Fitting a minibinder to a STAS/SEC14 domain-containing protein

A protein surface that mixes nonpolar side chains with polar groups sets a binder two tasks: to cover the former, and to replace the hydrogen bonds to water that the latter lose. The site considered here, on a STAS/SEC14 domain-containing protein from Flavobacteriaceae, presents such a mixture across helices and loops. All structures and binding effects described are computed rather than measured.

Target sequence: MKKTLKLPVGTFYIYNDYLIVEANEGETVTVESNDILVDIADTYYSGKEFVYITNRINSYSVDPAVYSKTSLITNLVGFAVVATNYISLSNAEIEKLFLSKPFESFTELEKAISWAKSIIKQNNTNIKTSDF

Starting minibinder, 94 residues: MTPEERVEEAEKIIDGLTSKDDIIALVAKALMLFQKAVRTKDYETVIKEVYDLAKEVKAGKVKANGIKLKNDEKGKELSKKQLQLLLAEVRAQQ

Initially, the binder's second helix lies against target Pro64, Ile94 and Phe98, a loop reaches target Leu97 and Phe98, and the fourth helix runs past target Tyr86, Ile87 and Ser90. Residues belong to the binder unless marked as the target's. Each variant is compared with its parent, the best design so far.

The Asn71Asp/Ser79Trp variant's predicted affinity for the target increases greatly. Asp71 only grazes target Leu97, and position 79 trades a marginal contact with target Leu97 for one with target Ile94. The gain may be indirect, since Phe34 now meets target Ile94 and Lys70 adds hydrogen bonds to the backbone of target Lys96 and Leu99. Neither substitution can be credited alone, and this variant becomes the parent.

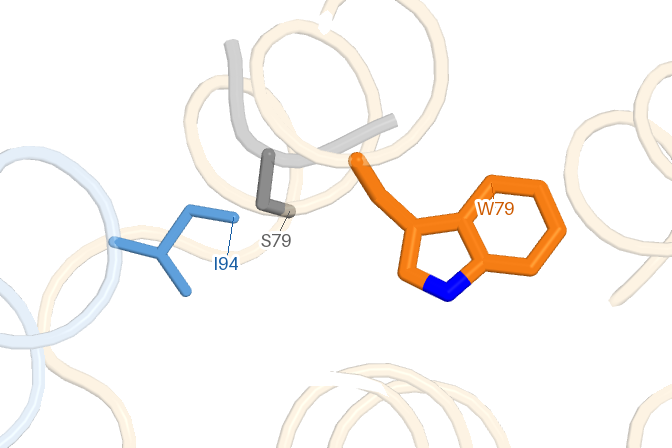
Ser79Trp near target Ile94, with the old binder laid onto the new pose, the old side chain gray, the new one orange and the target blue. These views use one predicted model apiece and draw its polar contacts as dashes; the discussion ignores those that don't recur across predictions.

Leu31Val/Val38Ala/Ile67Leu/Leu78Phe makes modelled binding weaker. In the second helix, Leu31 rests against target Pro64, Asn91, Ile94 and Glu95, and the shorter valine no longer reaches the glutamate. Loop position 67 loses target Phe98, while positions 38 and 78 keep their partners. Thinner coverage of the site is a plausible cause, and the parent is retained.

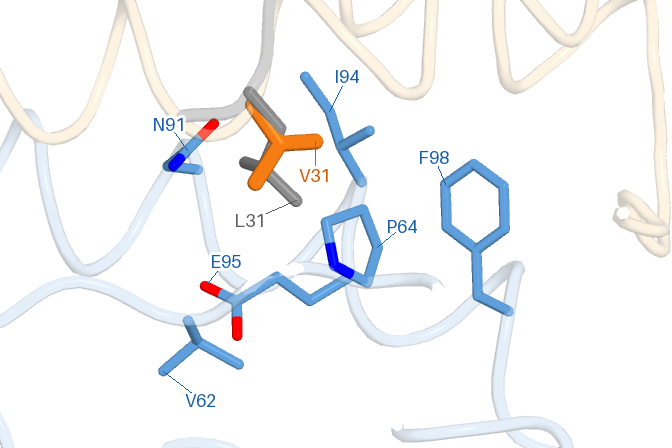
Leu31Val among target Pro64, Asn91, Ile94 and Glu95.

For Arg39Thr/Leu69Trp/Leu78Ile/Leu85Asn, computed affinity is similar to the parent's. Trp69 covers target Leu97 and Phe98 as leucine does, suggesting that the loop has room for a larger nonpolar group. Thr39 stays by target Ser59, Asn85 stays by target Tyr86, and Ile78 gives up target Leu97. None of these substitutions is carried forward.

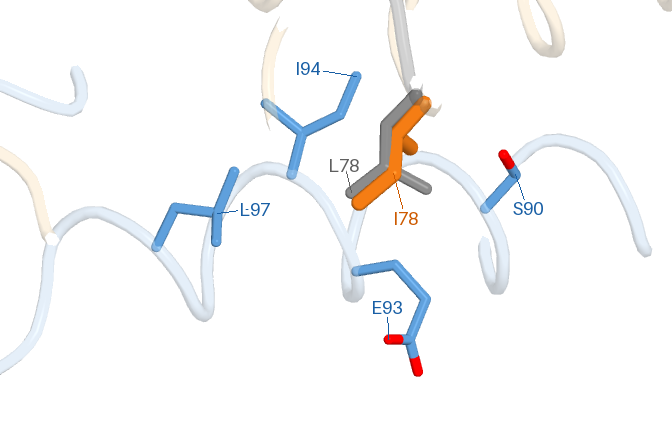
Leu78Ile beside target Glu93, Ile94 and Leu97.

Ala28Ser/Met32Leu/Leu69Asp/Leu86Trp is predicted to weaken binding greatly, and is discarded. The variant cannot be placed reliably on the target, so its contacts are unknown. Judging from the parent, Asp69 would bring a charge against target Leu97 and Phe98, and Trp86 might crowd target Ile87, but both explanations are conjecture.

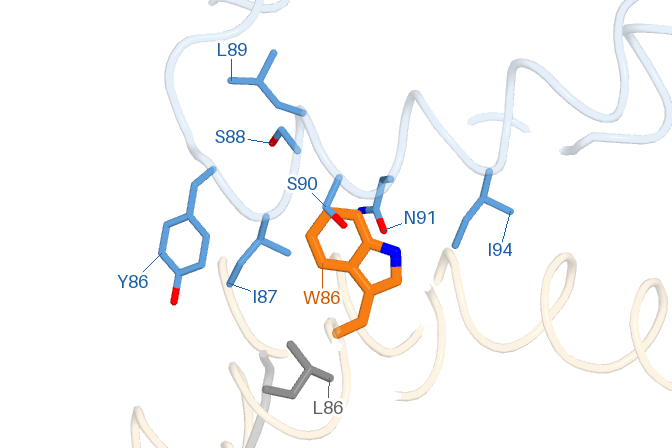
Leu86Trp near target Ile87, Ser90 and Asn91, with the variant laid onto the parent's pose.

Leu31Phe/Lys70Arg/Leu78Ile/Glu89Gly is unfavorable for predicted binding. Phe31 extends to target Phe98, but Val27 loses its contact with that ring. Arg70 preserves lysine's hydrogen bonds. Gly89 gives up both packing and a hydrogen bond with target Tyr86, and glycine's flexibility may also loosen the fourth helix. The parent stands.

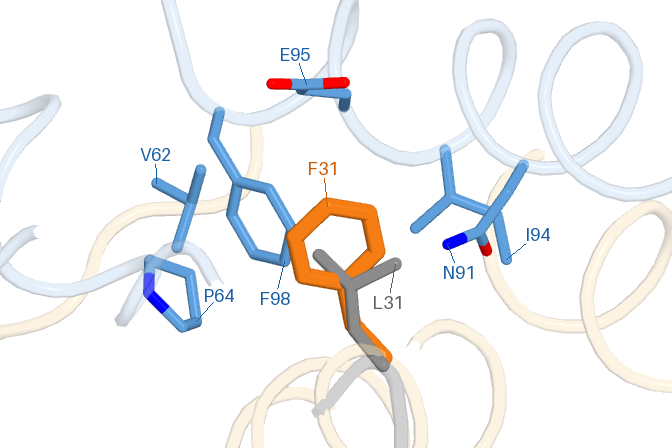
Leu31Phe among target Pro64, Ile94, Glu95 and Phe98.

The Ala28Leu/Phe34Trp/Gln35Leu/Leu69Met variant's computed affinity decreases sharply. The Gln35 amide forms a hydrogen bond to the backbone of target Val62, and leucine approaches the same residue with no polar group to offer, which probably contributes. Nearby, Trp34 shifts from target Ile94 to Asn91 and Leu28 spreads onto target Pro64 and Tyr67, so added bulk may also unseat the second helix. Met69 keeps leucine's partners. The variant is dropped.

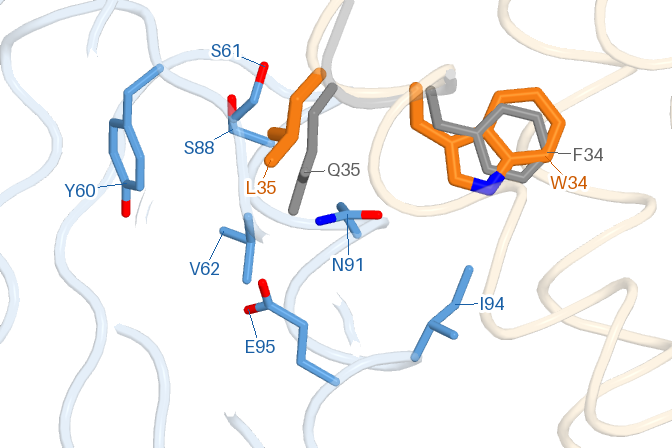
Gln35Leu and Phe34Trp near target Val62, Asn91 and Ile94.

Val27Ile/Ile67Ser/Leu69Ala/Leu78Gln makes predicted binding much weaker, and is set aside. In the loop, Ser67 loses target Ala65 and Ala69 loses target Phe98, while in the fourth helix Gln78 withdraws from target Glu93, Ile94 and Leu97. Although Ile27 gains target Leu97, the smaller or more polar replacements probably leave this hydrophobic patch poorly covered.

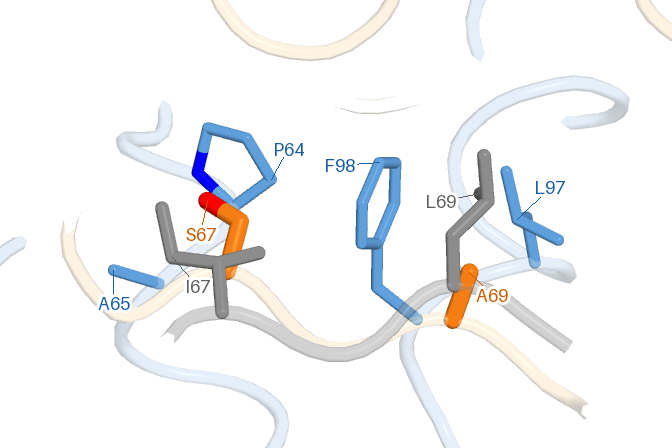
Ile67Ser and Leu69Ala opposite target Ala65, Leu97 and Phe98.

For Phe34Val/Leu85Phe, expected affinity is lower than that of the parent, which is kept. Val34 touches target Asn91 instead of Ile94. Phe85 keeps target Tyr86 and adds Ser90, but Leu86 loses target Ile87 and Leu78 loses target Leu97. Exchanging nonpolar partners for polar ones seems a poor trade for hydrophobic side chains.

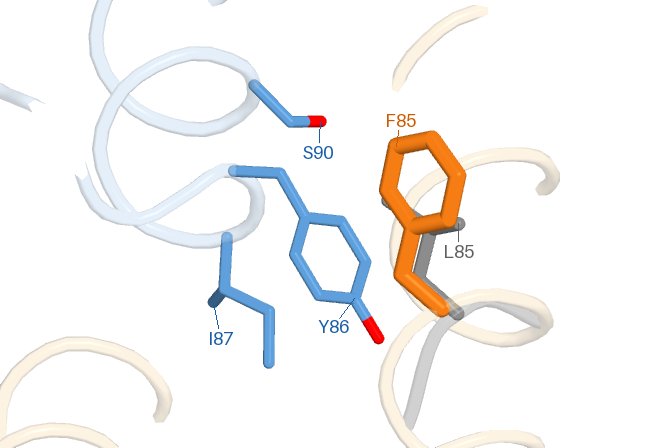
Leu85Phe beside target Tyr86, Ile87 and Ser90.

Arg39Asn/Asp72Asn/Trp79Ser/Gln82Asn is predicted to strengthen binding. Asn39 remains against target Ser59 and adds a hydrogen bond to the backbone of target Tyr60, a plausible benefit of a short amide beside an exposed main chain. Asn82 sheds some of glutamine's contacts but retains hydrogen bonds to target Ser90 and Asn91. Asn72 has no lasting contact, and the return to Ser79 suggests that the tryptophan is dispensable. This variant becomes the parent.

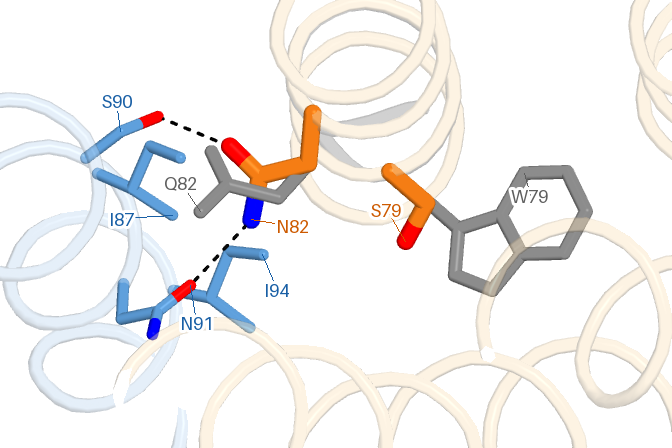
Gln82Asn and Trp79Ser near target Ser90, Asn91 and Ile94.

Phe34Ile/Gln35Thr/Leu69Ala/Leu86Ser is strongly unfavorable for modelled binding. Thr35 hydrogen-bonds to target Asn91 in place of the target Val62 backbone. Ile34 loses target Ile94, Ala69 loses target Leu97, and Ser86 leaves target Ile87. With losses spread over both helices and the loop, no single cause can be assigned, and the parent is retained.

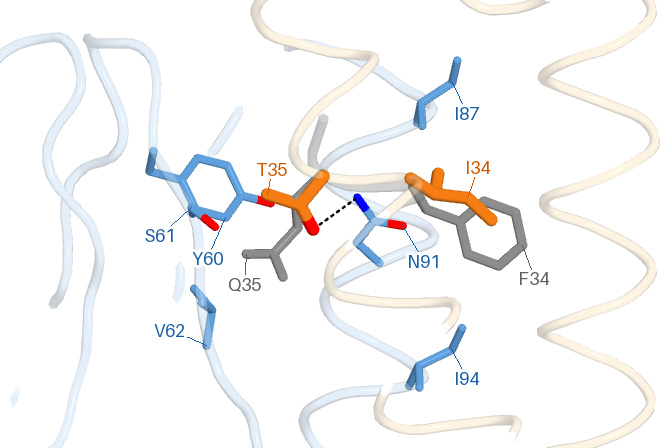
Gln35Thr and Phe34Ile near target Val62, Asn91 and Ile94.

The Ile67Met/Ser79Asn variant's predicted affinity is roughly maintained. Met67 keeps target Ala65 but not Phe98, and position 79 still only brushes target Ile94. The contact between position 67 and the ring thus appears expendable, perhaps because Val27, Ala28 and Leu69 also cover it. The parent is unchanged.

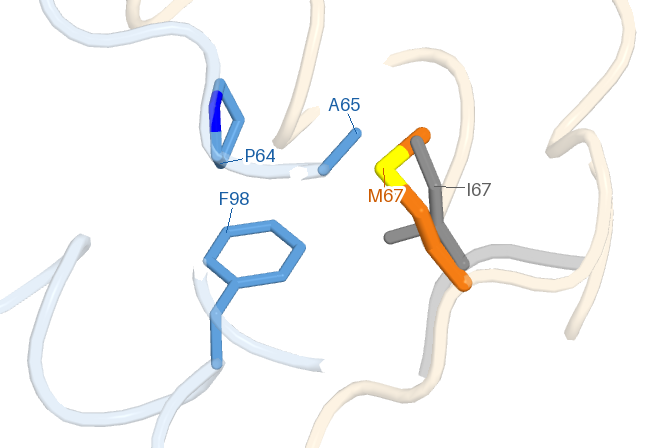
Ile67Met beside target Pro64, Ala65 and Phe98.

Val27Phe/Asn39Lys/Ile67Leu/Leu85Met makes computed binding weaker. Despite its size, Phe27 scarcely reaches target Phe98, against which valine fits, and Leu67 also loses that ring. Lys39 forfeits the hydrogen bond to target Tyr60. Met85 adds target Ser90, but neighboring Leu86 loses target Ile87. These losses may add up, and the variant is dropped.

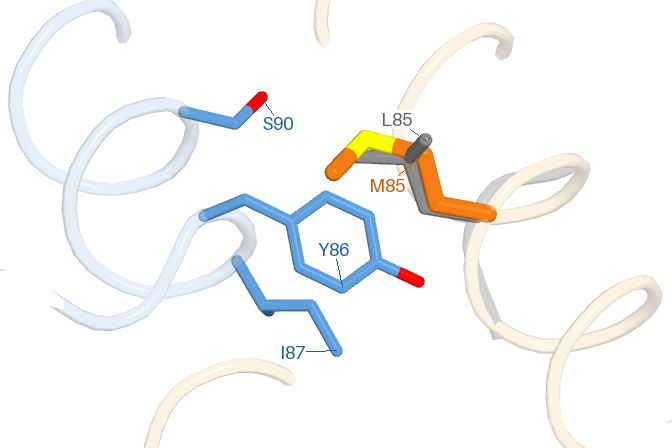
Leu85Met beside target Tyr86, Ile87 and Ser90.

For Tyr43Ile/Lys81Met/Leu85Pro/Glu89Arg, predicted affinity is lower than the parent's. Met81 cannot form lysine's salt bridge with target Glu93, Arg89 trades a hydrogen bond with target Tyr86 for contact with target Ile87, and Ile43 loses a marginal contact. Proline, lacking a backbone amide hydrogen, may also distort the fourth helix at position 85. The parent stands.

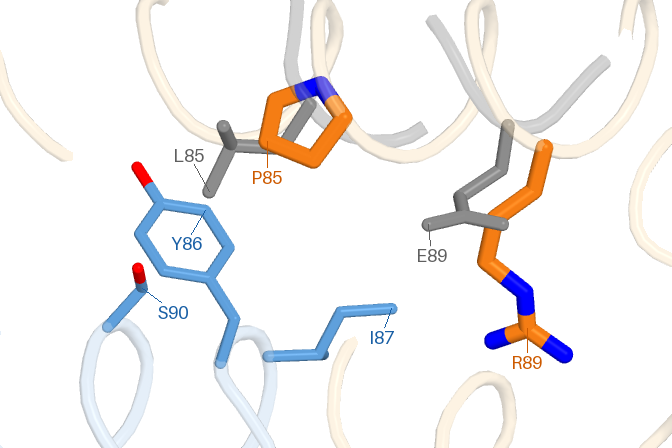
Leu85Pro and Glu89Arg opposite target Tyr86, Ile87 and Ser90.

Asn39Gly/Lys70Glu is predicted to weaken binding greatly, and is discarded. Glu70 keeps the main-chain hydrogen bond with target Leu97 but loses those to the backbone of target Lys96 and Leu99. Lysine can donate hydrogen bonds to the carbonyls at a helix end, whereas a carboxylate would be repelled. Gly39 also loses the bond to target Tyr60, so either substitution could be responsible.

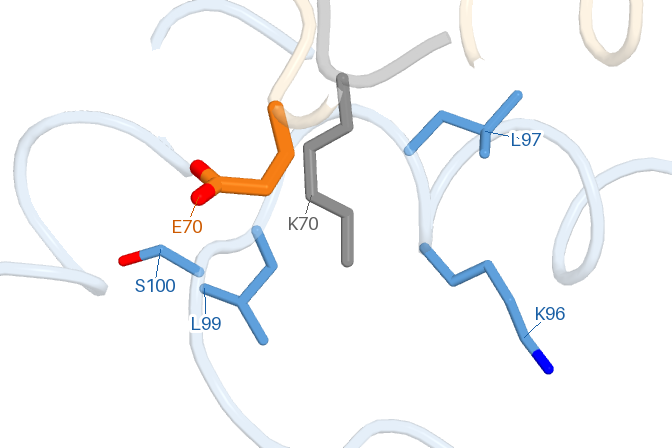
Lys70Glu near target Lys96, Leu97, Leu99 and Ser100.

Ser79Asn/Lys81Asn is about neutral for modelled binding. Asn79 remains peripheral, and Asn81 abandons the salt bridge with target Glu93. That ion pair apparently contributes little, as is common where water competes for both charges. Neither substitution is adopted.

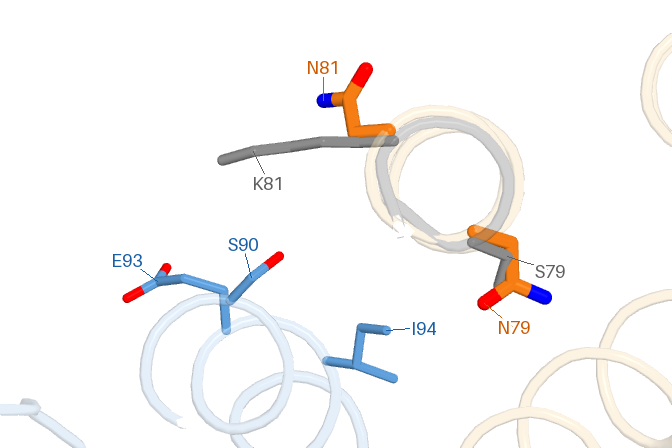
Lys81Asn and Ser79Asn near target Ser90, Glu93 and Ile94.

The Ala28Thr/Leu31Gln/Asn39Tyr/Lys41Arg variant's expected affinity decreases. Gln31 gains a hydrogen bond to the backbone of target Asn91, but loses target Glu95 and sets a polar amide against target Pro64 and Ile94, probably at a cost. Tyr39 lacks the bond to target Tyr60, Thr28 adds target Pro64, and Arg41 makes no lasting contact. The parent is kept.

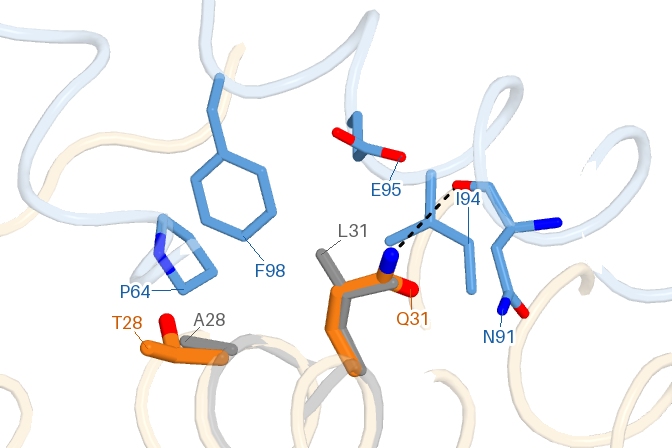
Leu31Gln and Ala28Thr among target Pro64, Asn91, Ile94 and Phe98.

Leu31Ser/Tyr43Leu/Ser79Tyr/Lys81Tyr makes predicted binding much weaker. Ser31 hydrogen-bonds to target Asn91 but surrenders all of leucine's packing, and Gln35 loses its hold on target Ser61 and Val62. Tyr81 exchanges the salt bridge for contact with target Ser90, while positions 43 and 79 remain marginal. A poorly seated second helix is the likeliest explanation, and the variant is dropped.

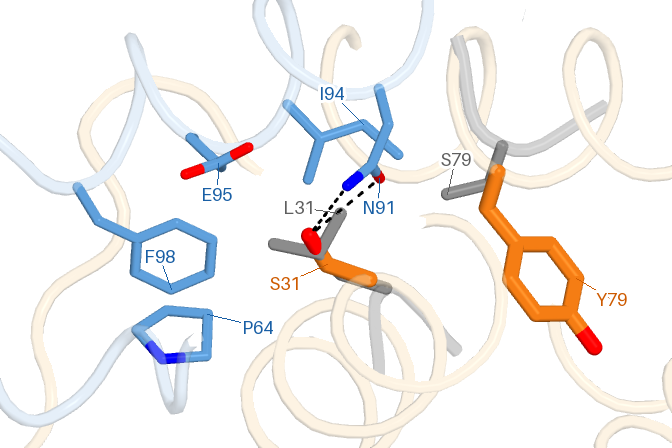
Leu31Ser and Ser79Tyr near target Pro64, Asn91, Ile94 and Glu95.

The best design is therefore the last parent, which differs from the start by Arg39Asn/Asn71Asp/Asp72Asn/Gln82Asn. Its interface is modelled with confidence, and it is predicted to bind far better than the starting design.

Final sequence: MTPEERVEEAEKIIDGLTSKDDIIALVAKALMLFQKAVNTKDYETVIKEVYDLAKEVKAGKVKANGIKLKDNEKGKELSKKNLQLLLAEVRAQQ

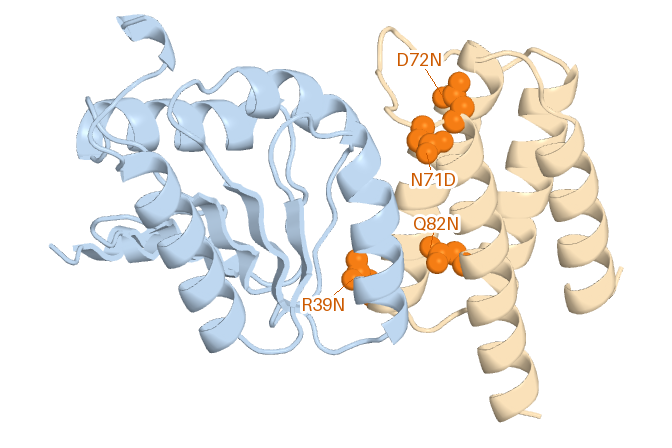
The final complex, with the target pale blue, the binder pale orange and the side chains that differ from the start as orange spheres.

The predictions favor a binder with a closely fitted hydrophobic center. Leu31 covers target Pro64 and Ile94, assisted by Met32 and Phe34, and every variant with a smaller, larger or polar residue at 31 fares worse. Target Leu97 and Phe98 suit a large nonpolar residue at 69, with compact Val27 and Ala28 alongside, and target Ile87 suits Leu86.

Around this center, the predictions favor hydrogen bonds to the target's backbone: Gln35 to target Val62, Asn39 to target Tyr60, and Lys70 to target Lys96 and Leu99. Asn82 supplies a polar partner for target Ser90 and Asn91, as Glu89 does for target Tyr86, while positions 79 and 81 appear more tolerant. Changes to avoid are shrinking or charging the hydrophobic center, removing the amide at 35, reversing the charge at 70, and placing glycine or proline in the contacting helices. Because the substitutions come in groups, each of these preferences remains an inference.